The target is 5-keto-2-deoxygluconokinase, a bacterial sugar kinase, represented by a sequence that may cover only part of the enzyme. Its site centers on a hydrophobic β-strand, flanked by helices and by loops bearing charged residues.

Target sequence: MNAAVKRLDVICIGRVAVDLYAQQIGSRLEDVASFAKYLGGSSGNVAFGTAIQGLKSAMLARVGDEHNGRFLRETLNRAGVDTEYLITDKSRLTALVMLGIKDQETFPLIFYRDNCADMALNA

The starting design is an 81-residue minibinder: SVKKLVLKPPKNGKASIKYIKKPNLTKEEAIKIALKIKKKYGDDANVSVVFDDDGNVVIIYVFDDDGYVVEIYIFGDDDDV

The two are predicted to dock like this:
Amino acid sequence: MNAAVKRLDVICIGRVAVDLYAQQIGSRLEDVASFAKYLGGSSGNVAFGTAIQGLKSAMLARVGDEHNGRFLRETLNRAGVDTEYLITDKSRLTALVMLGIKDQETFPLIFYRDNCADMALNA
Amino acid sequence: SVKKLVLKPPKNGKASIKYIKKPNLTKEEAIKIALKIKKKYGDDANVSVVFDDDGNVVIIYVFDDDGYVVEIYIFGDDDDV
């Protein structure tokens, strides 16, 4: 009768977002035609990385109730991150960051984070 | 046993260290404390709550936006040494 008792090594608390990386390296962001989708946010990446390294990690954050929120939850779950504390916000969208690589010194960014789910995290 | 969490060292070789005498915190209580700490540093601050093998909170790390440790909270009671 050993139900899985979820002991955690770490709970990561912070922002998680979807990063859209430009696939035309060297192009102005205005000229980019396609993007690759990845999990972003420094706290989200710590949770992902700690789980891959064998720690029992959880992520405490908020995501939207839509395809990007589900993408983030599924990505974390596949890495072994406990998402019990990842809250789905039914009224706000998941944050997005659009990233380009113009050259080694120029990395244009657009943040779609106004009134997004990850900004609504409260005590 | 507690596995080591690999972190970026403080950017200038300095991080604030605070000692907290709060034994036997529940997971929920630890999360509430961590969220209050995060709020002090702003929306982009990141916080990690670290537990020992018995489920007790031992450390809370605060990270800046670049992932460098800026503050460390160490939990225990008077006879932790």
């Amino acid at each position: 009768m050993n139900a899985a008792v979820k002991r955690l090594d770490v709970i990561c608390i912070g922002r998680v977002a979807v990063d859209l990386y430009a696939q035309q390296i060297g192009s102005r962001l205005e000229d980019v035609a396609s993007f690759a989708k990845y999990l972003g946010g420094s706290s989200g990446n710590v949770a992902f990385g700690t789980a891959i390294q064998g720690l029992k990690s959880a992520m405490l954050a908020r995501v939207g109730d839509e395809h990007n929120g589900r993408f983030l939850r599924e990505t974390l779950n596949r890495a072994g991150v406990d998402t019990e504390y990842l809250i789905t916000d039914k009224s706000r969208l998941t944050a997005l960051v659009m990233l380009g690589i113009k050259d080694q010194e120029t990395f244009p960014l657009i943040f779609y984070r106004d009134n997004c789910a990850d900004m609504a995290l409260n005590a | 046993s507690v596995k080591k969490l690999v972190l970026k060292p403080p950017k200038n070789g300095k991080a604030s260290i605070k000692y907290i005498k709060k034994p036997n915190l529940t997971k929920e209580e630890a999360i509430k404390i961590a969220l209050k700490i995060k709020k002090k540093y702003g929306d982009d601050a990141n916080v990690s709550v670290v537990f020992d093998d018995d489920g007790n909170v031992v450390i809370i790390y605060v990270f800046d936006d670049d992932g460098y440790v800026v503050e460390i909270y160490i939990f225990g009671d008077d006879d932790d040494v």

All structures and outcomes here come from computational predictions evaluated at the interface, not from measurements. Each step mutates the baseline, the best design so far. Target residues are labeled as such, and all others are the binder's.

## Step 1: Val47Ala, Phe51Tyr, Asp53Ile

In the binder's second strand, Val47 and Phe51 form backbone hydrogen bonds with target Ile13 and Asp9, respectively, and Phe51 rests against target Leu8 and Ile11. Loop residue Asp53 grazes target Arg7. The variant scores far below the baseline. No reliable complex is predicted, and the responsible mutation cannot be singled out.

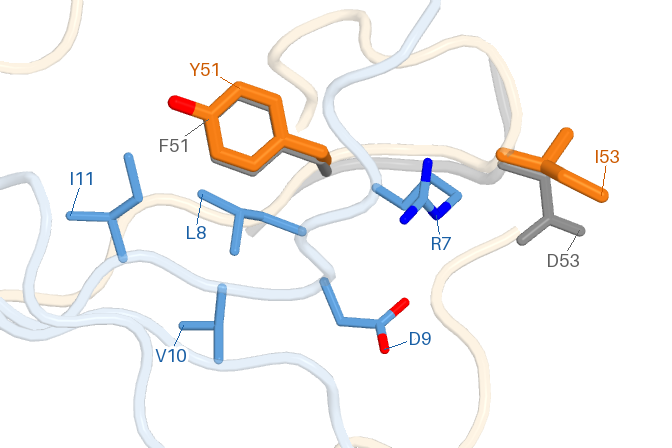
Phe51Tyr and Asp53Ile beside target Arg7 through Ile11, with old side chains gray, new ones orange and target residues blue. In every panel, a dashed line is a polar contact in that particular model; the text goes by what most predictions agree on, which may be fewer bonds.

## Step 2: Leu35Ile, Val47Tyr, Ser48Ile

Leu35, in the first helix, contacts target Ala123. Val47 pairs with target Ile13, while Ser48 lightly touches target Val10 through Cys12 and Val46. Together the mutations are predicted to diminish binding greatly, leaving the binder's placement uncertain. The larger strand residues may obstruct pairing.

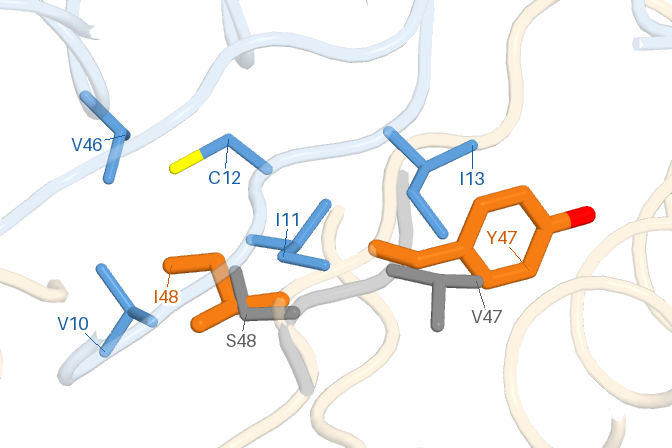
Ser48Ile and Val47Tyr near target Val10 through Ile13 and Val46.

## Step 3: Leu35Gly, Asp43Val

Leu35 meets target Ala123, and loop residue Asp43 brushes target Arg15 and Met119. Replacing both is computed to be highly unfavorable, and no dependable binding mode emerges. Glycine removes a hydrophobic side chain and may destabilize the helix, although this step cannot separate the two mutations.

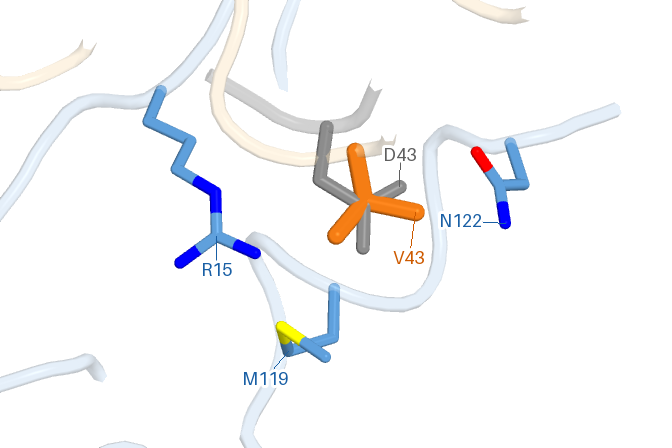
Asp43Val with target Arg15, Met119 and Asn122.

## Step 4: Val49Tyr

Val49, midway along the second strand, hydrogen-bonds through its backbone to target Ile11. With tyrosine here, the design is predicted to bind far more weakly. It has no well-defined position on the target, probably because the aromatic ring is too large to let the strands meet.

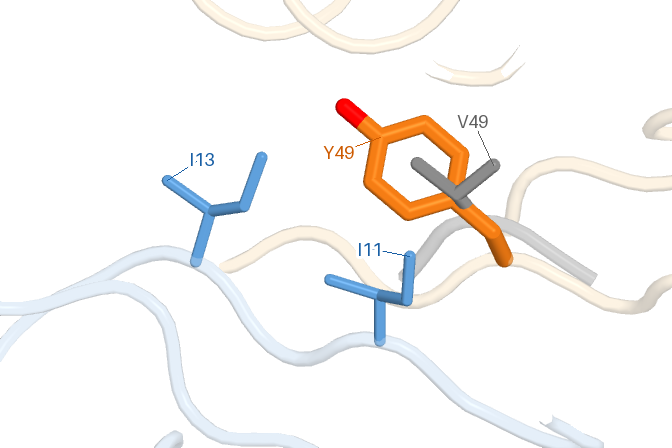
Val49Tyr beside target Ile11 and Ile13.

## Step 5: Lys4Gly, Val49Leu

Lys4, in the N-terminal loop, just reaches target Leu55, and Val49 pairs with target Ile11. The variant scores about level with the baseline and is not kept. Leu49 preserves the pairing and adds contact with target Ile11 and Ile13, while Lys3 gains a salt bridge to target Asp9. Position 49 appears to tolerate a somewhat larger aliphatic group.

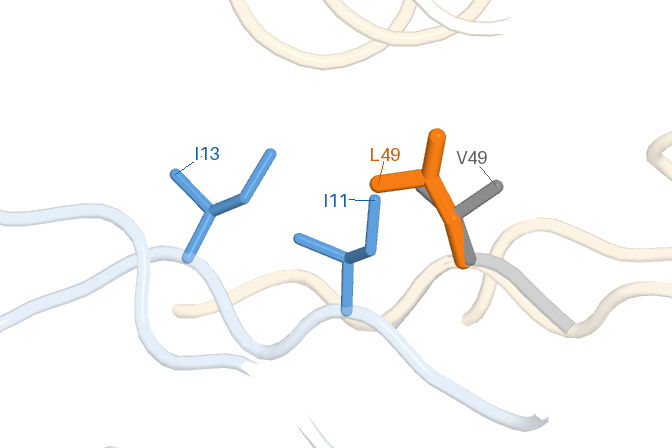
Val49Leu beside target Ile11 and Ile13.

## Step 6: Leu35Val, Lys38Thr, Asp65Ser

In the first helix, Leu35 touches target Ala123 and Lys38 lies against target Ile13 and Gly14. Loop residue Asp65 skims target Ser42. The combination scores below the baseline and yields no trustworthy complex. Valine and threonine are shorter and β-branched, so they may cost both reach and helix stability.

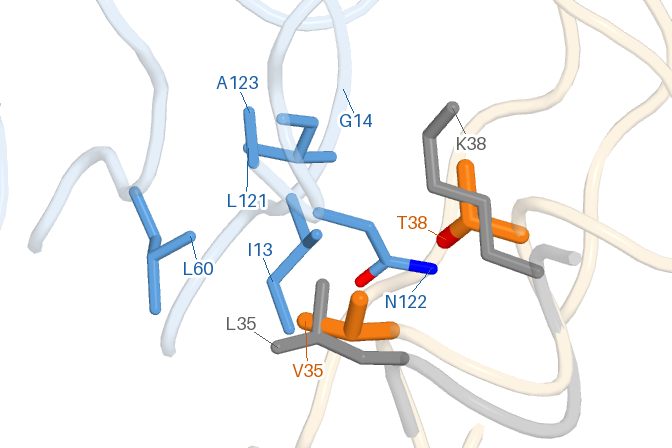
Leu35Val and Lys38Thr among target Ile13, Gly14, Leu60 and Leu121 through Ala123.

## Step 7: Asn46Val

Asn46, in the second strand, hydrogen-bonds to target Ser42 and the backbone of target Ser43. Predicted binding is essentially unchanged by valine, and the starting design remains the baseline. The new side chain rests against both serines without those bonds, suggesting that they contribute little or that packing compensates.

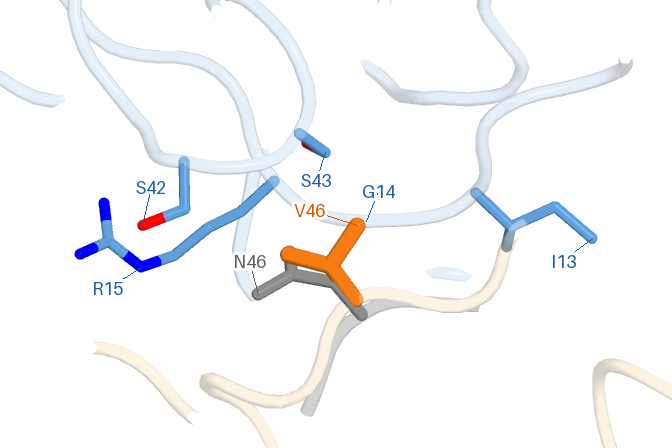
Asn46Val near target Ile13 through Arg15, Ser42 and Ser43.

## Step 8: Asp43Val

Asp43, in marginal contact with target Arg15 and Met119, now changes alone. This design is predicted to bind more tightly and becomes the baseline. Val43 settles against target Met119 and Asn122, although Asn46 loses its bond to target Ser42. A nonpolar group plausibly suits the methionine better than a carboxylate does. The result also implicates Leu35Gly in step 3.

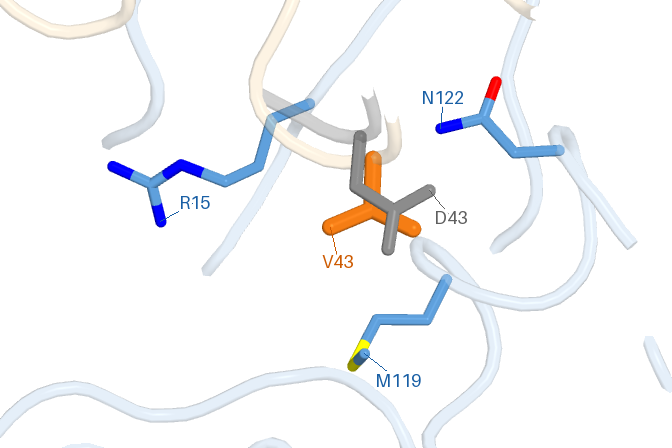
Asp43Val with target Arg15, Met119 and Asn122.

## Step 9: Lys27Arg, Val43Asp, Val49Ile

Lys27, in the first helix, bonds to the backbone of target Lys6 and lies along target Leu8 and Ile11. Val43 contacts target Met119 and Asn122, and Val49 pairs with target Ile11. The set is computed to be neutral and is not retained. Arg27 adds a hydrogen bond to target Tyr85 and Ile49 presses against target Ile11 and Ile13, but Asp43 loses target Asn122. Gains and losses may cancel.

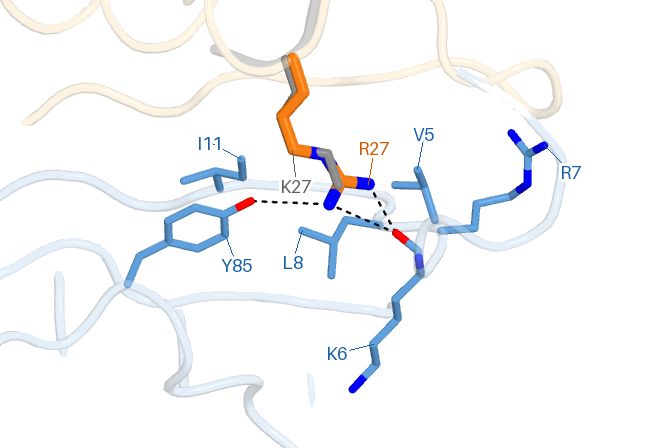
Lys27Arg among target Val5 through Leu8, Ile11 and Tyr85.

## Step 10: Leu5Pro, Val47Glu

Loop residue Leu5 touches target Ser42 and Asn45, while Val47 pairs with target Ile13. These mutations are predicted to diminish binding. Pro5 makes no lasting contact, and Glu47 keeps the backbone bond but brings a charge near the hydrophobic target Ile13. Either effect could explain the decline.

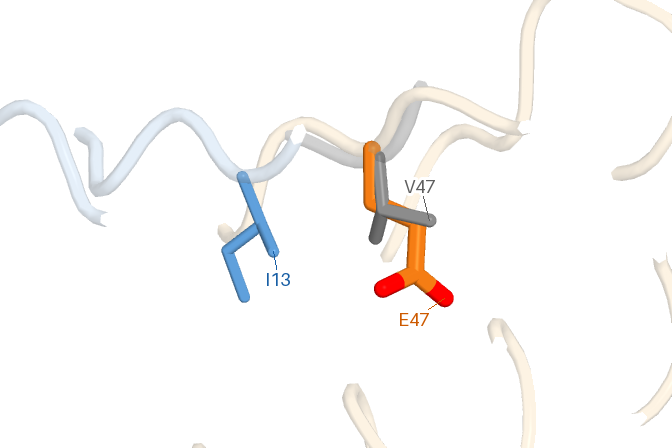
Val47Glu beside target Ile13.

## Step 11: Lys38Ile

In the current baseline, Lys38 hydrogen-bonds to target Asn122. The isoleucine variant scores about the same and is set aside. Ile38 contacts target Ile13 instead, apparently an even exchange of a polar interaction for a nonpolar one, though contacts also shift elsewhere.

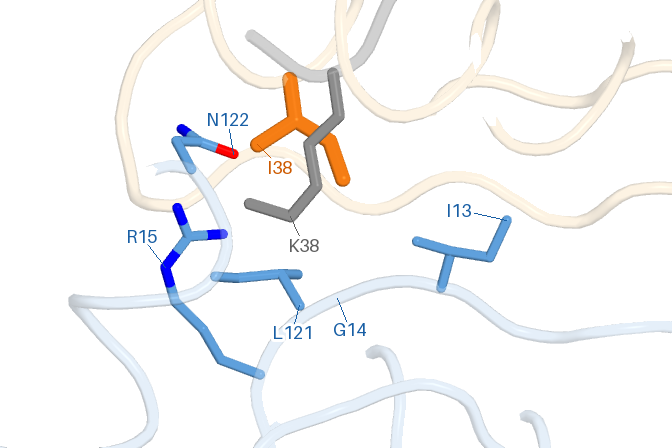
Lys38Ile near target Ile13 through Arg15, Leu121 and Asn122.

## Step 12: Val47Tyr

Val47, the backbone partner of target Ile13, is mutated by itself. Tyrosine is computed to be strongly unfavorable, and no convincing complex results. As at position 49, a bulky ring probably crowds the paired strands, which could also account for step 2.

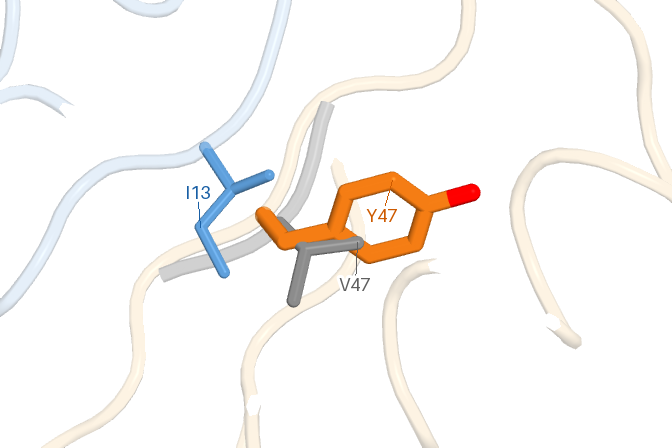
Val47Tyr beside target Ile13.

## Step 13: Lys27Arg, Val49Ile

Lys27 again starts against target Lys6, Leu8 and Ile11, and Val49 opposite target Ile11. The double mutant scores above the baseline and replaces it. Arg27 adds its hydrogen bond to target Tyr85, and Ile49 its packing against target Ile11 and Ile13, and either may supply the gain. Only position 43 differs from step 9, so aspartate there seems to have masked the benefit.

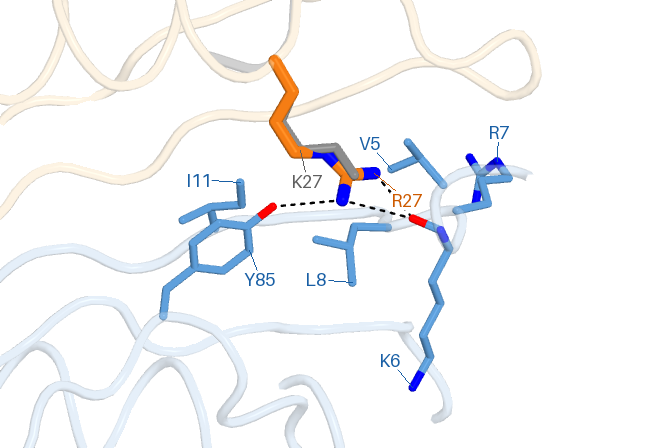
Lys27Arg among target Val5 through Leu8, Ile11 and Tyr85.

## Step 14: Val6Pro

Val6, in the N-terminal loop, has no persistent contact with the target. Proline is predicted to boost binding and is carried forward. Its ring sits against target Val46 and Thr50, both helical residues, and Lys3 gains contact with target Leu55. By restricting the backbone, proline may hold the loop against this surface.

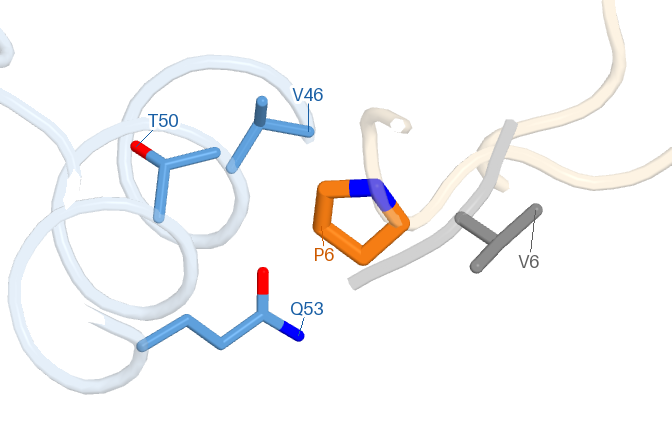
Val6Pro with target Val46, Thr50 and Gln53.

## Step 15: Val43Asp, Ala45Val

Val43 rests on target Met119, and Ala45, in the same loop, grazes target Ile13 and Gly14. Predicted binding hardly changes, so the baseline stands. Asp43 trades the methionine contact for a backbone hydrogen bond with target Arg15, Val45 finds no steady partner, and Asp44 loses its salt bridge to target Arg113. The contacts do not clearly explain why aspartate carries no net cost here.

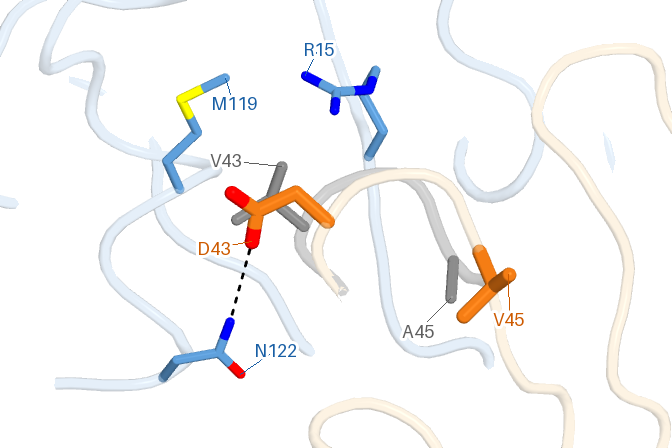
Val43Asp and Ala45Val near target Arg15, Met119 and Asn122.

## Step 16: Lys38Ile, Val47Ile, Ser48Ala

Lys38 now contacts target Leu121, Val47 pairs with target Ile13, and Ser48 lightly touches the target strand. The triple mutant is predicted to bind more tightly and becomes the baseline. Ile38 and Ile47 both close against target Ile13, while Ala48 remains peripheral and Asp44 regains a salt bridge with target Arg15. Since Lys38Ile alone is neutral on an earlier baseline, the gain may reflect a shared hydrophobic cluster, but no single mutation can be credited.

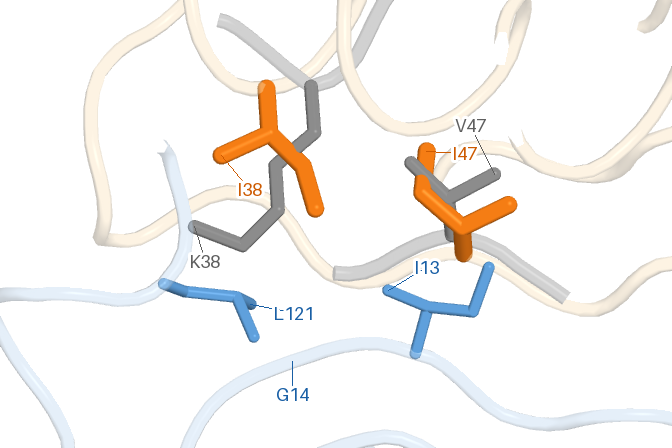
Val47Ile and Lys38Ile with target Ile13, Gly14 and Leu121.

## The final design

The best design comes from step 16 and scores far above the start. It carries Val6Pro, Lys27Arg, Lys38Ile, Asp43Val, Val47Ile, Ser48Ala and Val49Ile.

Final sequence: SVKKLPLKPPKNGKASIKYIKKPNLTREEAIKIALKIIKKYGVDANIAIVFDDDGNVVIIYVFDDDGYVVEIYIFGDDDDV

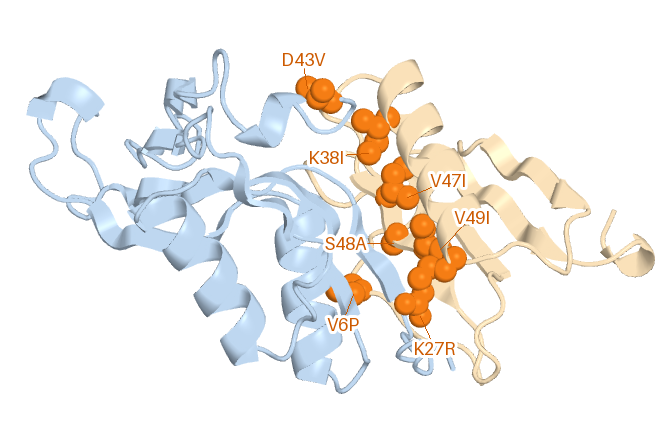
The final complex, with the target pale blue, the binder pale orange and side chains that differ from the start as orange spheres.

## What this target wants from a binder

The predictions favor a binder strand whose positions 47, 49 and 51 pair with the backbone of target Ile13, Ile11 and Asp9. Medium aliphatic side chains suit 47 and 49, with isoleucine at both in the best design, while Phe51 covers target Leu8 through Ile11. The first helix extends this interface: Arg27 bonds to target Lys6 and Tyr85, Ile31 meets target Leu60 and Tyr85, and Ile38 lies against target Ile13.

At the edges, the predictions favor proline at 6 against the target helix and, in most backgrounds, valine at 43 beside target Met119. In the final model, Asp44 and Asp65 form salt bridges with target Arg15, and Lys3 with target Asp9.

The clearest thing to avoid is tyrosine at 47 or 49. Glycine at 35 is also implicated, and every variant replacing Leu35 scores lower, though always alongside other mutations. Alanine or glutamate at 47 and proline at 5 are suspect on weaker evidence, since each appears only in an unfavorable combination.